Reading edits at a minibinder interface

The target is the PTS mannose transporter subunit IIAB from Faecalibaculum, possibly a single domain of it.

Target sequence: MNELIESRGIFLDCDCGSKEEILSFIAGKAQEFGITDSQDALLQDLKNREEEFSTGLSEGFAIPHARTENVKRVNVFFLRNRTPLKWETLDGQDVTCLFALLVPEKNEGNIHLQMISSLATNLMEDDFCRTVKECQDRDMLQSFILNTIA

Starting minibinder: MEELKKKLKDIAKGIPENPGDNEALERLKRRAAEVKAEAEREGYKAISDIAQMMILWIEEFKRRNQ

Modelled complex:
């Protein structure tokens, strides 16, 4: 059974230098893992979504996401970048932690809205944010995030 | 403050599984708007910001469903 978030989709030490670079990294991993057939098309979908309104939130978090025909199945990545990335955010902080939500255009439910809403409401909780920012064990973090958003 | 956080969490949990129930989504959006307004009056910026994002996401999802 495909989990919404898998340990291999948790990247704790990314070394990207810009928003575009980390979106490109996300699209590349999506192709590597068979989530998309075209990383270039998915990257453009992610960039187009950012242009509607920024996916940056607060406390160093962003939730870049796309609902697109270029995604074959629902998937969540978690990424922690080594340095803060410039991102338009609600509190002006740059981004170090990202939840990337990839959703097929024709999904069979409100899973996209459910996931993004659950993640966002947990960002109001200090213990959730601290765990996500500090945990060094990908398997433990995968279980923690899955239990929070499922 | 904790009551408003609970209301937003309840809104997120109340998102219907059935796509196309736009009336239910509209009710959730109205509830999020009420939380946003109260959080703004109380000065709870984090709560009001999250409520605003939920409103925007609900509207985006409704547009893509039509």
């Amino acid at each position: 059974m495909n989990e919404l978030i898998e340990s291999r989709g948790i990247f704790l030490d990314c070394d990207c230098g810009s928003k575009e670079e980390i979106l490109s990294f996300i699209a590349g991993k999506a192709q590597e893992f068979g989530i998309t057939d075209s990383q270039d098309a998915l990257l453009q979908d992610l960039k187009n979504r950012e242009e509607e309104f920024s996916t940056g939130l607060s406390e160093g978090f962003a939730i870049p996401h796309a609902r697109t025909e270029n995604v074959k199945r629902v998937n969540v990545f978690f990424l922690r970048n080594r340095t803060p990335l410039k991102w338009e955010t609600l509190d002006g902080q740059d981004v170090t932690c990202l939840f990337a939500l990839l959703v097929p255009e024709k999904n069979e439910g409100n899973i996209h809205l459910q996931m993004i809403s659950s993640l966002a409401t947990n960002l109001m909780e200090d213990d959730f944010c601290r765990t996500v920012k500090e945990c060094q064990d990908r398997d433990m973090l995968q279980s923690f995030i899955l239990n929070t958003i499922a | 403050m904790e009551e408003l956080k609970k209301k937003l969490k309840d809104i997120a949990k109340g998102i219907p599984e059935n796509p196309g129930d736009n009336e239910a989504l509209e009710r959730l959006k109205r509830r999020a708007a009420e939380v946003k307004a109260e959080a703004e009056r109380e000065g709870y910026k984090a709560i009001s910001d999250i409520a605003q994002m939920m409103i925007l996401w609900i509207e985006e999802f409704k547009r893509r469903n039509q």

All structures and binding effects here are computed, not measured, and may be mistaken.

Problem: The starting design is the first baseline. Its M53, in helix 3, rests against target F53, L57 and L90. What does M53A do?

Solution: The mutant ranks about the same and is not kept. Alanine only grazes target L57 and L90, so the methionine's packing seems dispensable.

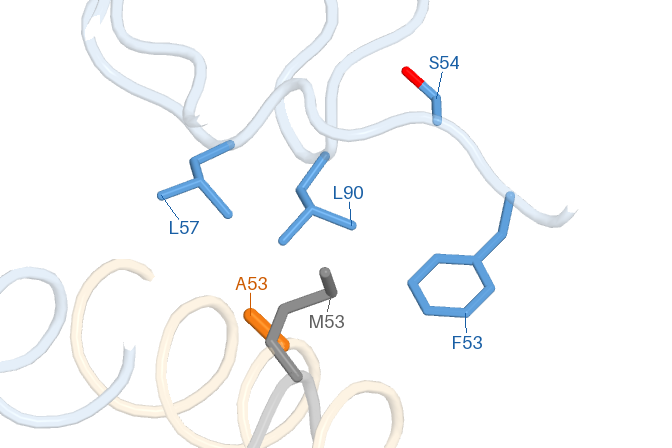
M53A near target F53, L57 and L90, with the old side chain gray, the new one orange and target residues blue. Only one of the repeated predictions is pictured each time, with dashes for its possible hydrogen bonds; the text follows the consensus of the predictions, so the two can differ.

Problem: Binder L25, in helix 2, just brushes target L113. How does L25M fare?

Solution: Predicted binding is essentially unchanged. Methionine settles against L113, but the extra contact brings no clear gain.

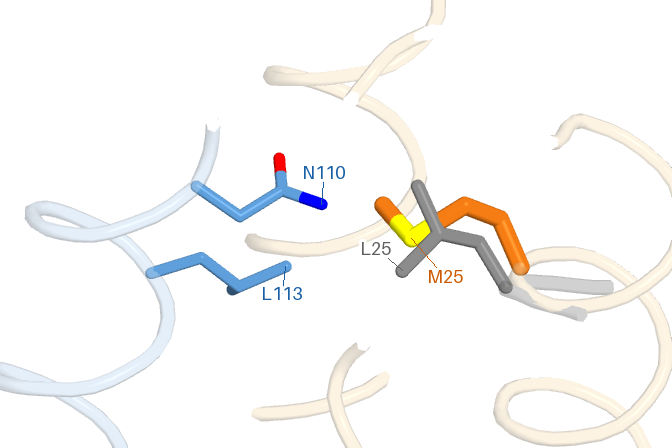
L25M with target N110 and L113.

Problem: W57, in binder helix 3, lies against target F53, L57, I116 and A120. What follows from W57L?

Solution: The edit is predicted to weaken binding. Of those four partners only I116 remains, probably because leucine is too small to span the hydrophobic patch the tryptophan covers.

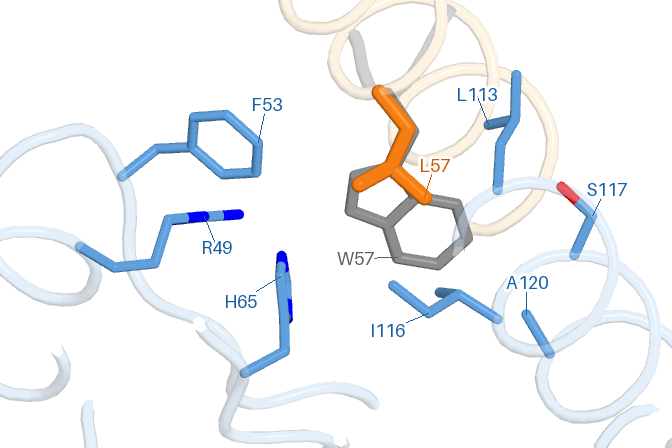
W57L with target F53, I116 and A120.

Problem: Binder I50, in helix 3, touches target A120, T121 and M124. How does I50F compare?

Solution: It ranks worse. The ring keeps A120 and M124 and reaches target L57 and L123, but leaves T121. Its broad, flat shape may fit poorly despite the added reach.

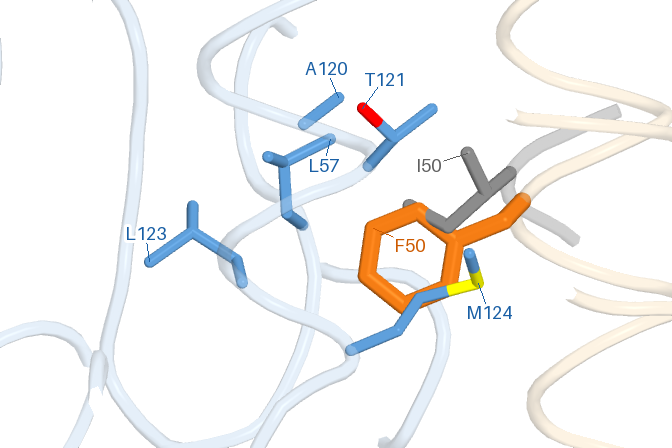
I50F with target L57, A120, T121, L123 and M124.

Problem: A12, in binder helix 1, sits against target S117. What happens with A12M?

Solution: The modelled interface deteriorates. Methionine adds target S118, but binder I15 loses its backbone hydrogen bond to target Q114, and binder K9 stops packing on target E125. The longer side chain may push this stretch out of place.

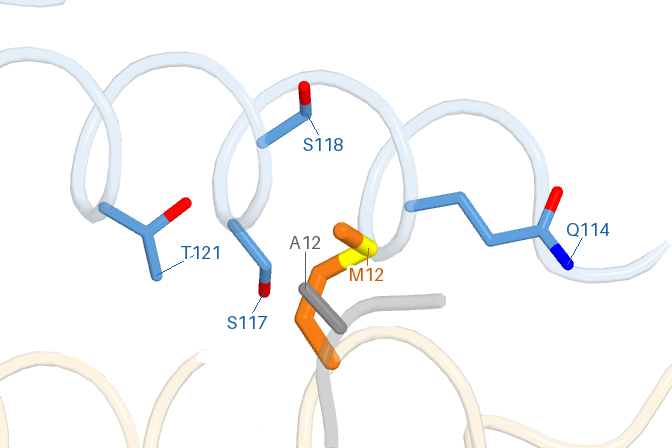
A12M with target Q114, S117 and S118.

Problem: P16, in a binder loop, makes a backbone hydrogen bond to target N110. What is the effect of P16V?

Solution: By the model, this mutant is far less likely to bind. Valine touches target Q114, but the N110 bond disappears, as do the hydrogen bonds from binder I15 to target Q114 and binder R64 to target R67. Proline's rigid ring probably holds the loop in a useful shape.

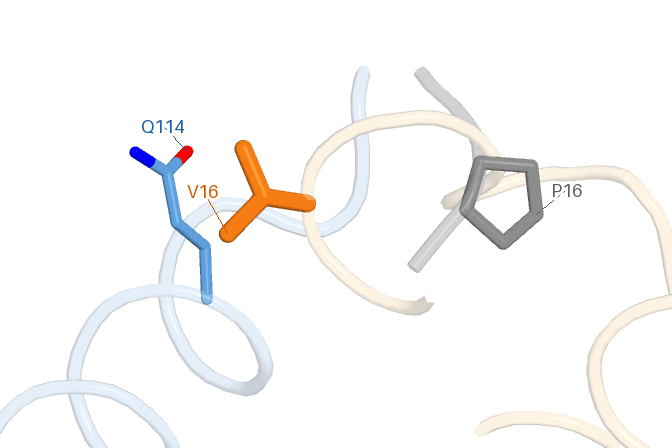
P16V with target Q114, the old binder laid onto the new pose.

Problem: Binder K9, in helix 1, lies against target E125 and forms a salt bridge with it. Does K9R make a difference?

Solution: The ranking hardly moves. Arginine keeps the bridge and shifts its packing to target T121, suggesting that either positive side chain serves.

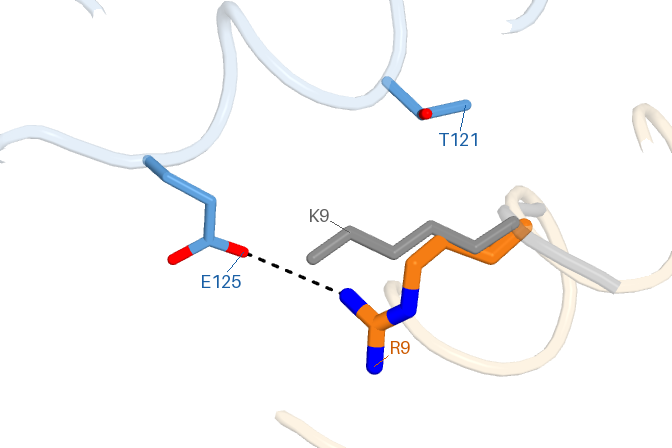
K9R with target T121 and E125.

Problem: The baseline still has A12 against target S117. How does A12L fare?

Solution: The edit is predicted to weaken binding. Leucine touches target Q114, S117 and S118, but the same I15 hydrogen bond and K9 packing are lost as with methionine. Both results point to limited room here.

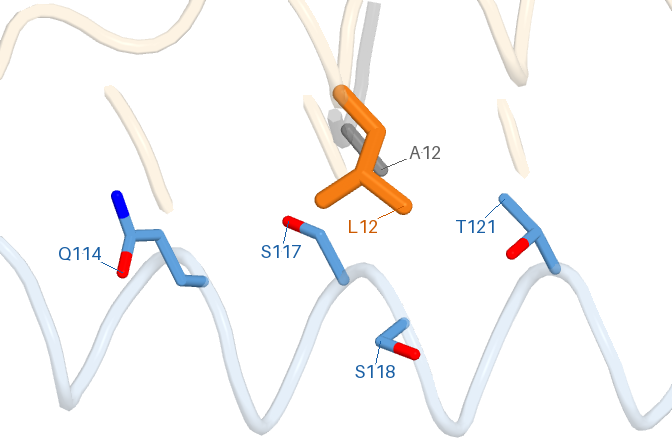
A12L with target Q114, S117 and S118.

Problem: Binder I50 still meets target A120, T121 and M124. What does I50L do?

Solution: The mutant ranks level with the baseline. Leucine keeps all three contacts, so the site seems to accept a branched aliphatic side chain of this size more readily than a ring.

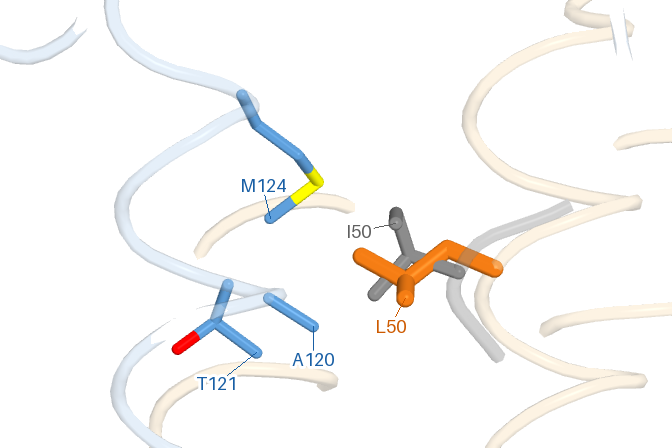
I50L with target A120, T121 and M124.

Problem: L8, in binder helix 1, leans on target M124. What comes of L8F?

Solution: The model finds it less likely to bind. Phenylalanine still meets M124, but binder I15 loses its hydrogen bond to target Q114 and binder K9 its packing on target E125. As at position 12, added bulk may displace helix 1.

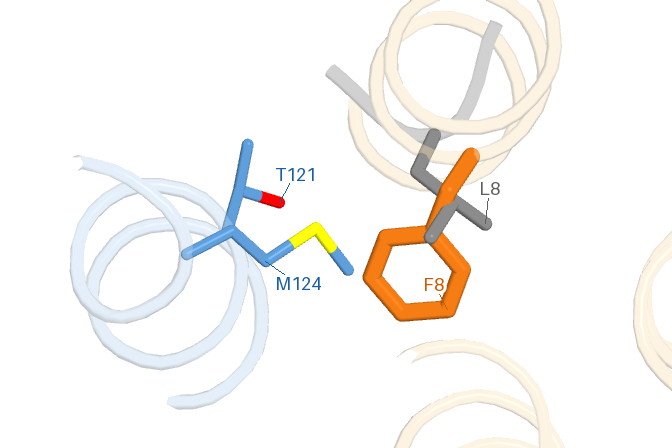
L8F with target T121 and M124.

Problem: Binder M53 contacts target F53, L57 and L90. How does M53F compare?

Solution: The modelled interface deteriorates. The new ring touches target L57 and L90 but not target F53. Since alanine is tolerated, an awkward fit is a likelier cause than the lost contact.

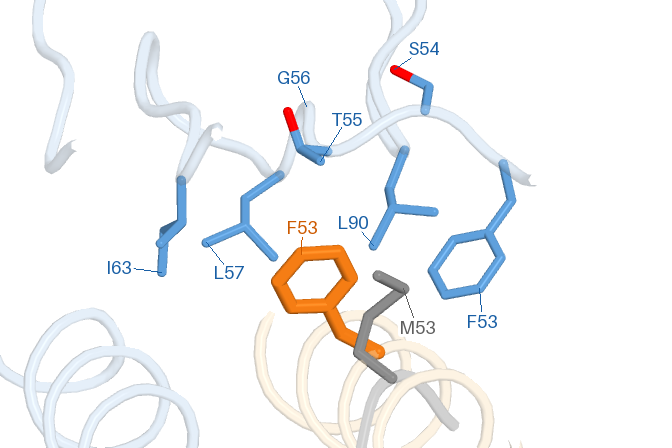
M53F with target F53, L57 and L90.

Problem: P19, in the binder's loop, rests on target G109. What happens with P19R?

Solution: This mutant ranks worse. The binder adopts a different pose, with arginine against target M124. The proline may help set the loop's shape, though the changed pose makes a local explanation uncertain.

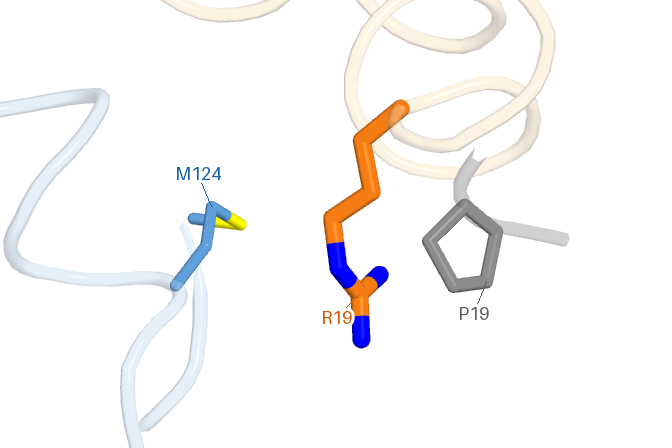
P19R with target M124, the old binder laid onto the new pose.

Problem: Binder N65, at the end of helix 3, only skims target R67 and N110. What is the effect of N65Q?

Solution: Predicted binding holds steady. Glutamine merely brushes N110, and exchanging similar amides at the fringe appears to matter little.

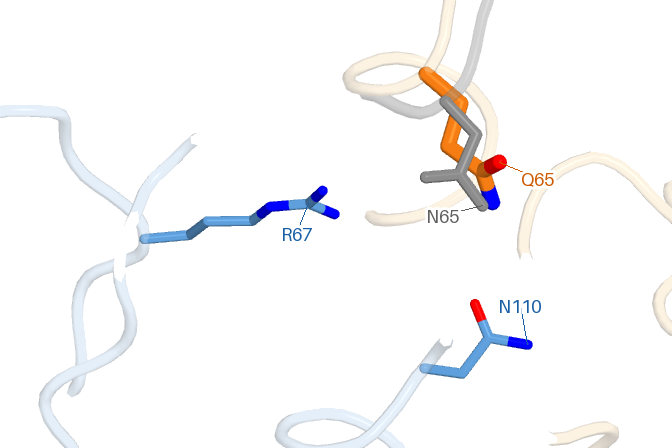
N65Q with target R67 and N110.

Problem: D49, in binder helix 3, lies against target L90. How does D49N fare?

Solution: It ranks about the same, so the starting design remains the baseline. Asparagine keeps the L90 contact, suggesting that the negative charge is unnecessary.

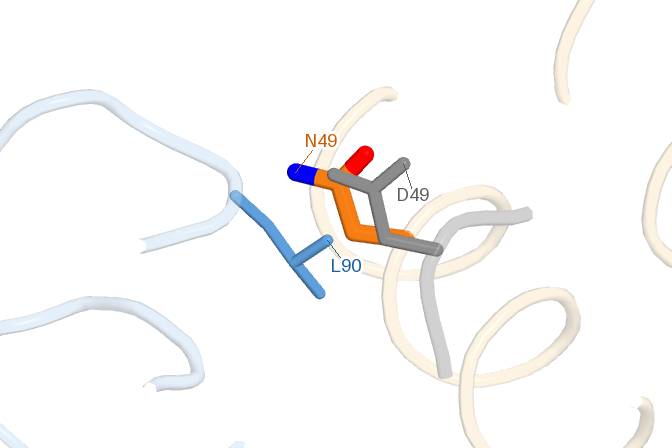
D49N with target L90.

Problem: Binder I58, in helix 3, packs against target L113. What follows from I58E?

Solution: The edit is predicted to strengthen binding, and this mutant becomes the baseline. Glutamate still touches L113. Elsewhere, binder M54 gains contact with target S117 and T121, and binder K45 hydrogen-bonds to the backbone of target L90. The helix may seat better, but no new salt bridge appears, and the contacts do not explain why glutamate helps.

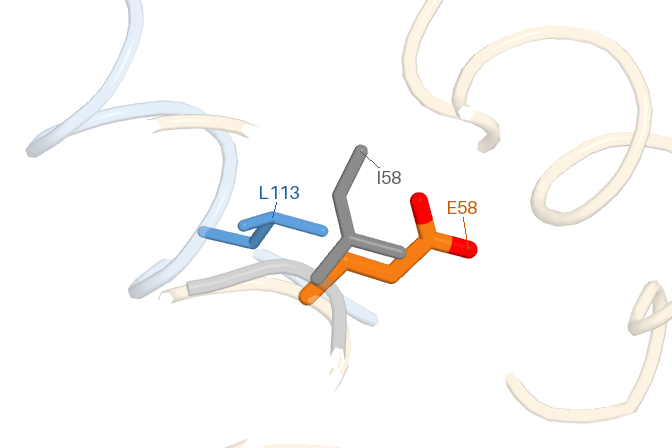
I58E with target L113.

Problem: In this baseline, F61 in helix 3 nestles against target H65, H112, L113 and I116. What does F61L do?

Solution: The mutant ranks far worse. Leucine touches only target N110 and L113, and the newly gained K45 bond and M54 contact with S117 vanish. The aromatic ring probably fills a site beside the histidines that leucine cannot, steadying the whole helix.

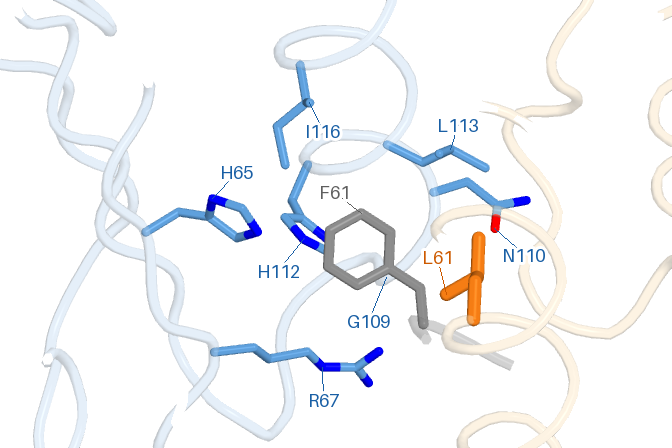
F61L with target H65, N110, H112, L113 and I116.

Problem: I15, in the binder's loop, touches target N110, L113 and Q114. How does I15Y compare?

Solution: The modelled interface improves, and the edit joins I58E in the baseline. Tyrosine gives up N110, keeps L113 and Q114, and both packs against and hydrogen-bonds to target S117. A ring with a polar tip plausibly suits this partly hydrophobic, partly polar surface.

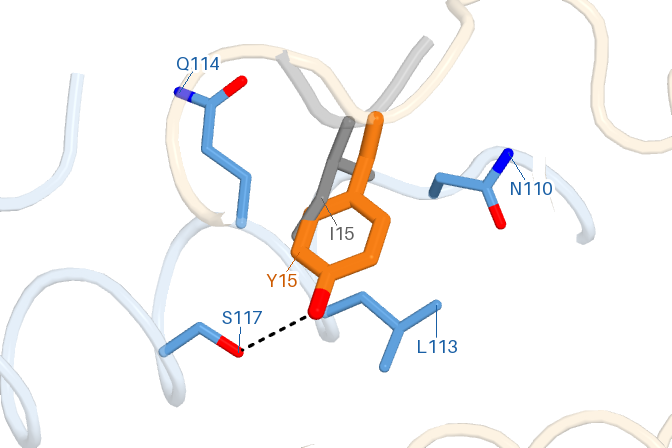
I15Y with target N110, L113, Q114 and S117.

Problem: Binder E60, in helix 3, contacts target R49 and F53, with a salt bridge to R49, a hydrogen bond to target H65 and a like charge nearby in target E52. What comes of E60L?

Solution: By the model, it is about as likely to bind, and it is not kept. Leucine lies against R49, E52 and F53. Relief from repulsion may offset the lost polar bonds.

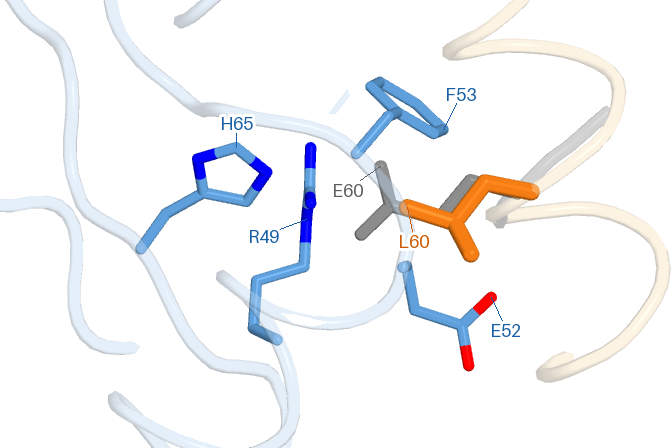
E60L with target R49, E52, F53 and H65.

Problem: Binder N18, in the loop, grazes target N110. Does N18D make a difference?

Solution: The ranking stays much the same, as does the baseline. Aspartate also makes only glancing contact with N110, so its charge probably has little to act on.

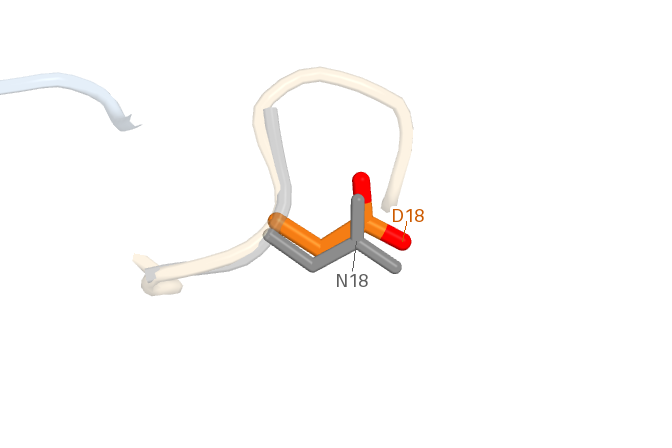
N18D, with no target residue close enough to be drawn.

The best design carries I58E and I15Y. It ranks far better than the start, and its interface is predicted with confidence.

Final sequence: MEELKKKLKDIAKGYPENPGDNEALERLKRRAAEVKAEAEREGYKAISDIAQMMILWEEEFKRRNQ

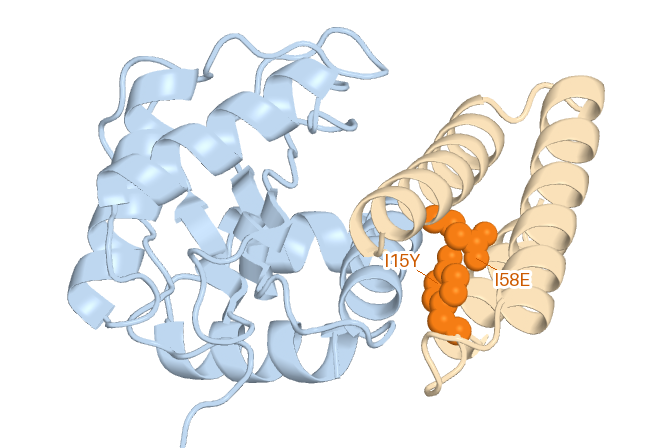
The final complex, with the target pale blue, the binder pale orange and the side chains that differ from the start as orange spheres.

The predictions favor two aromatic anchors on binder helix 3: W57 across target F53, L57, I116 and A120, and F61 beside target H65, H112 and L113. Leucine replaces neither. Binder position 50 suits isoleucine or leucine against target A120, T121 and M124, while glutamate is preferred to isoleucine at 58, for unclear reasons.

In the binder's loop, the model favors tyrosine at 15, bonding to target S117, and proline at 19 and especially 16. Helix 1 does well with a small residue at 12, leucine at 8 and a positive side chain at 9 facing target E125.

Binder positions 18, 25, 49, 60 and 65 tolerate the edits tried, and 53 accepts alanine. What the predictions discourage is shrinking the anchors, replacing the loop prolines, or adding bulk at 8, 12, 50 or 53, even when the larger side chain touches more of the target.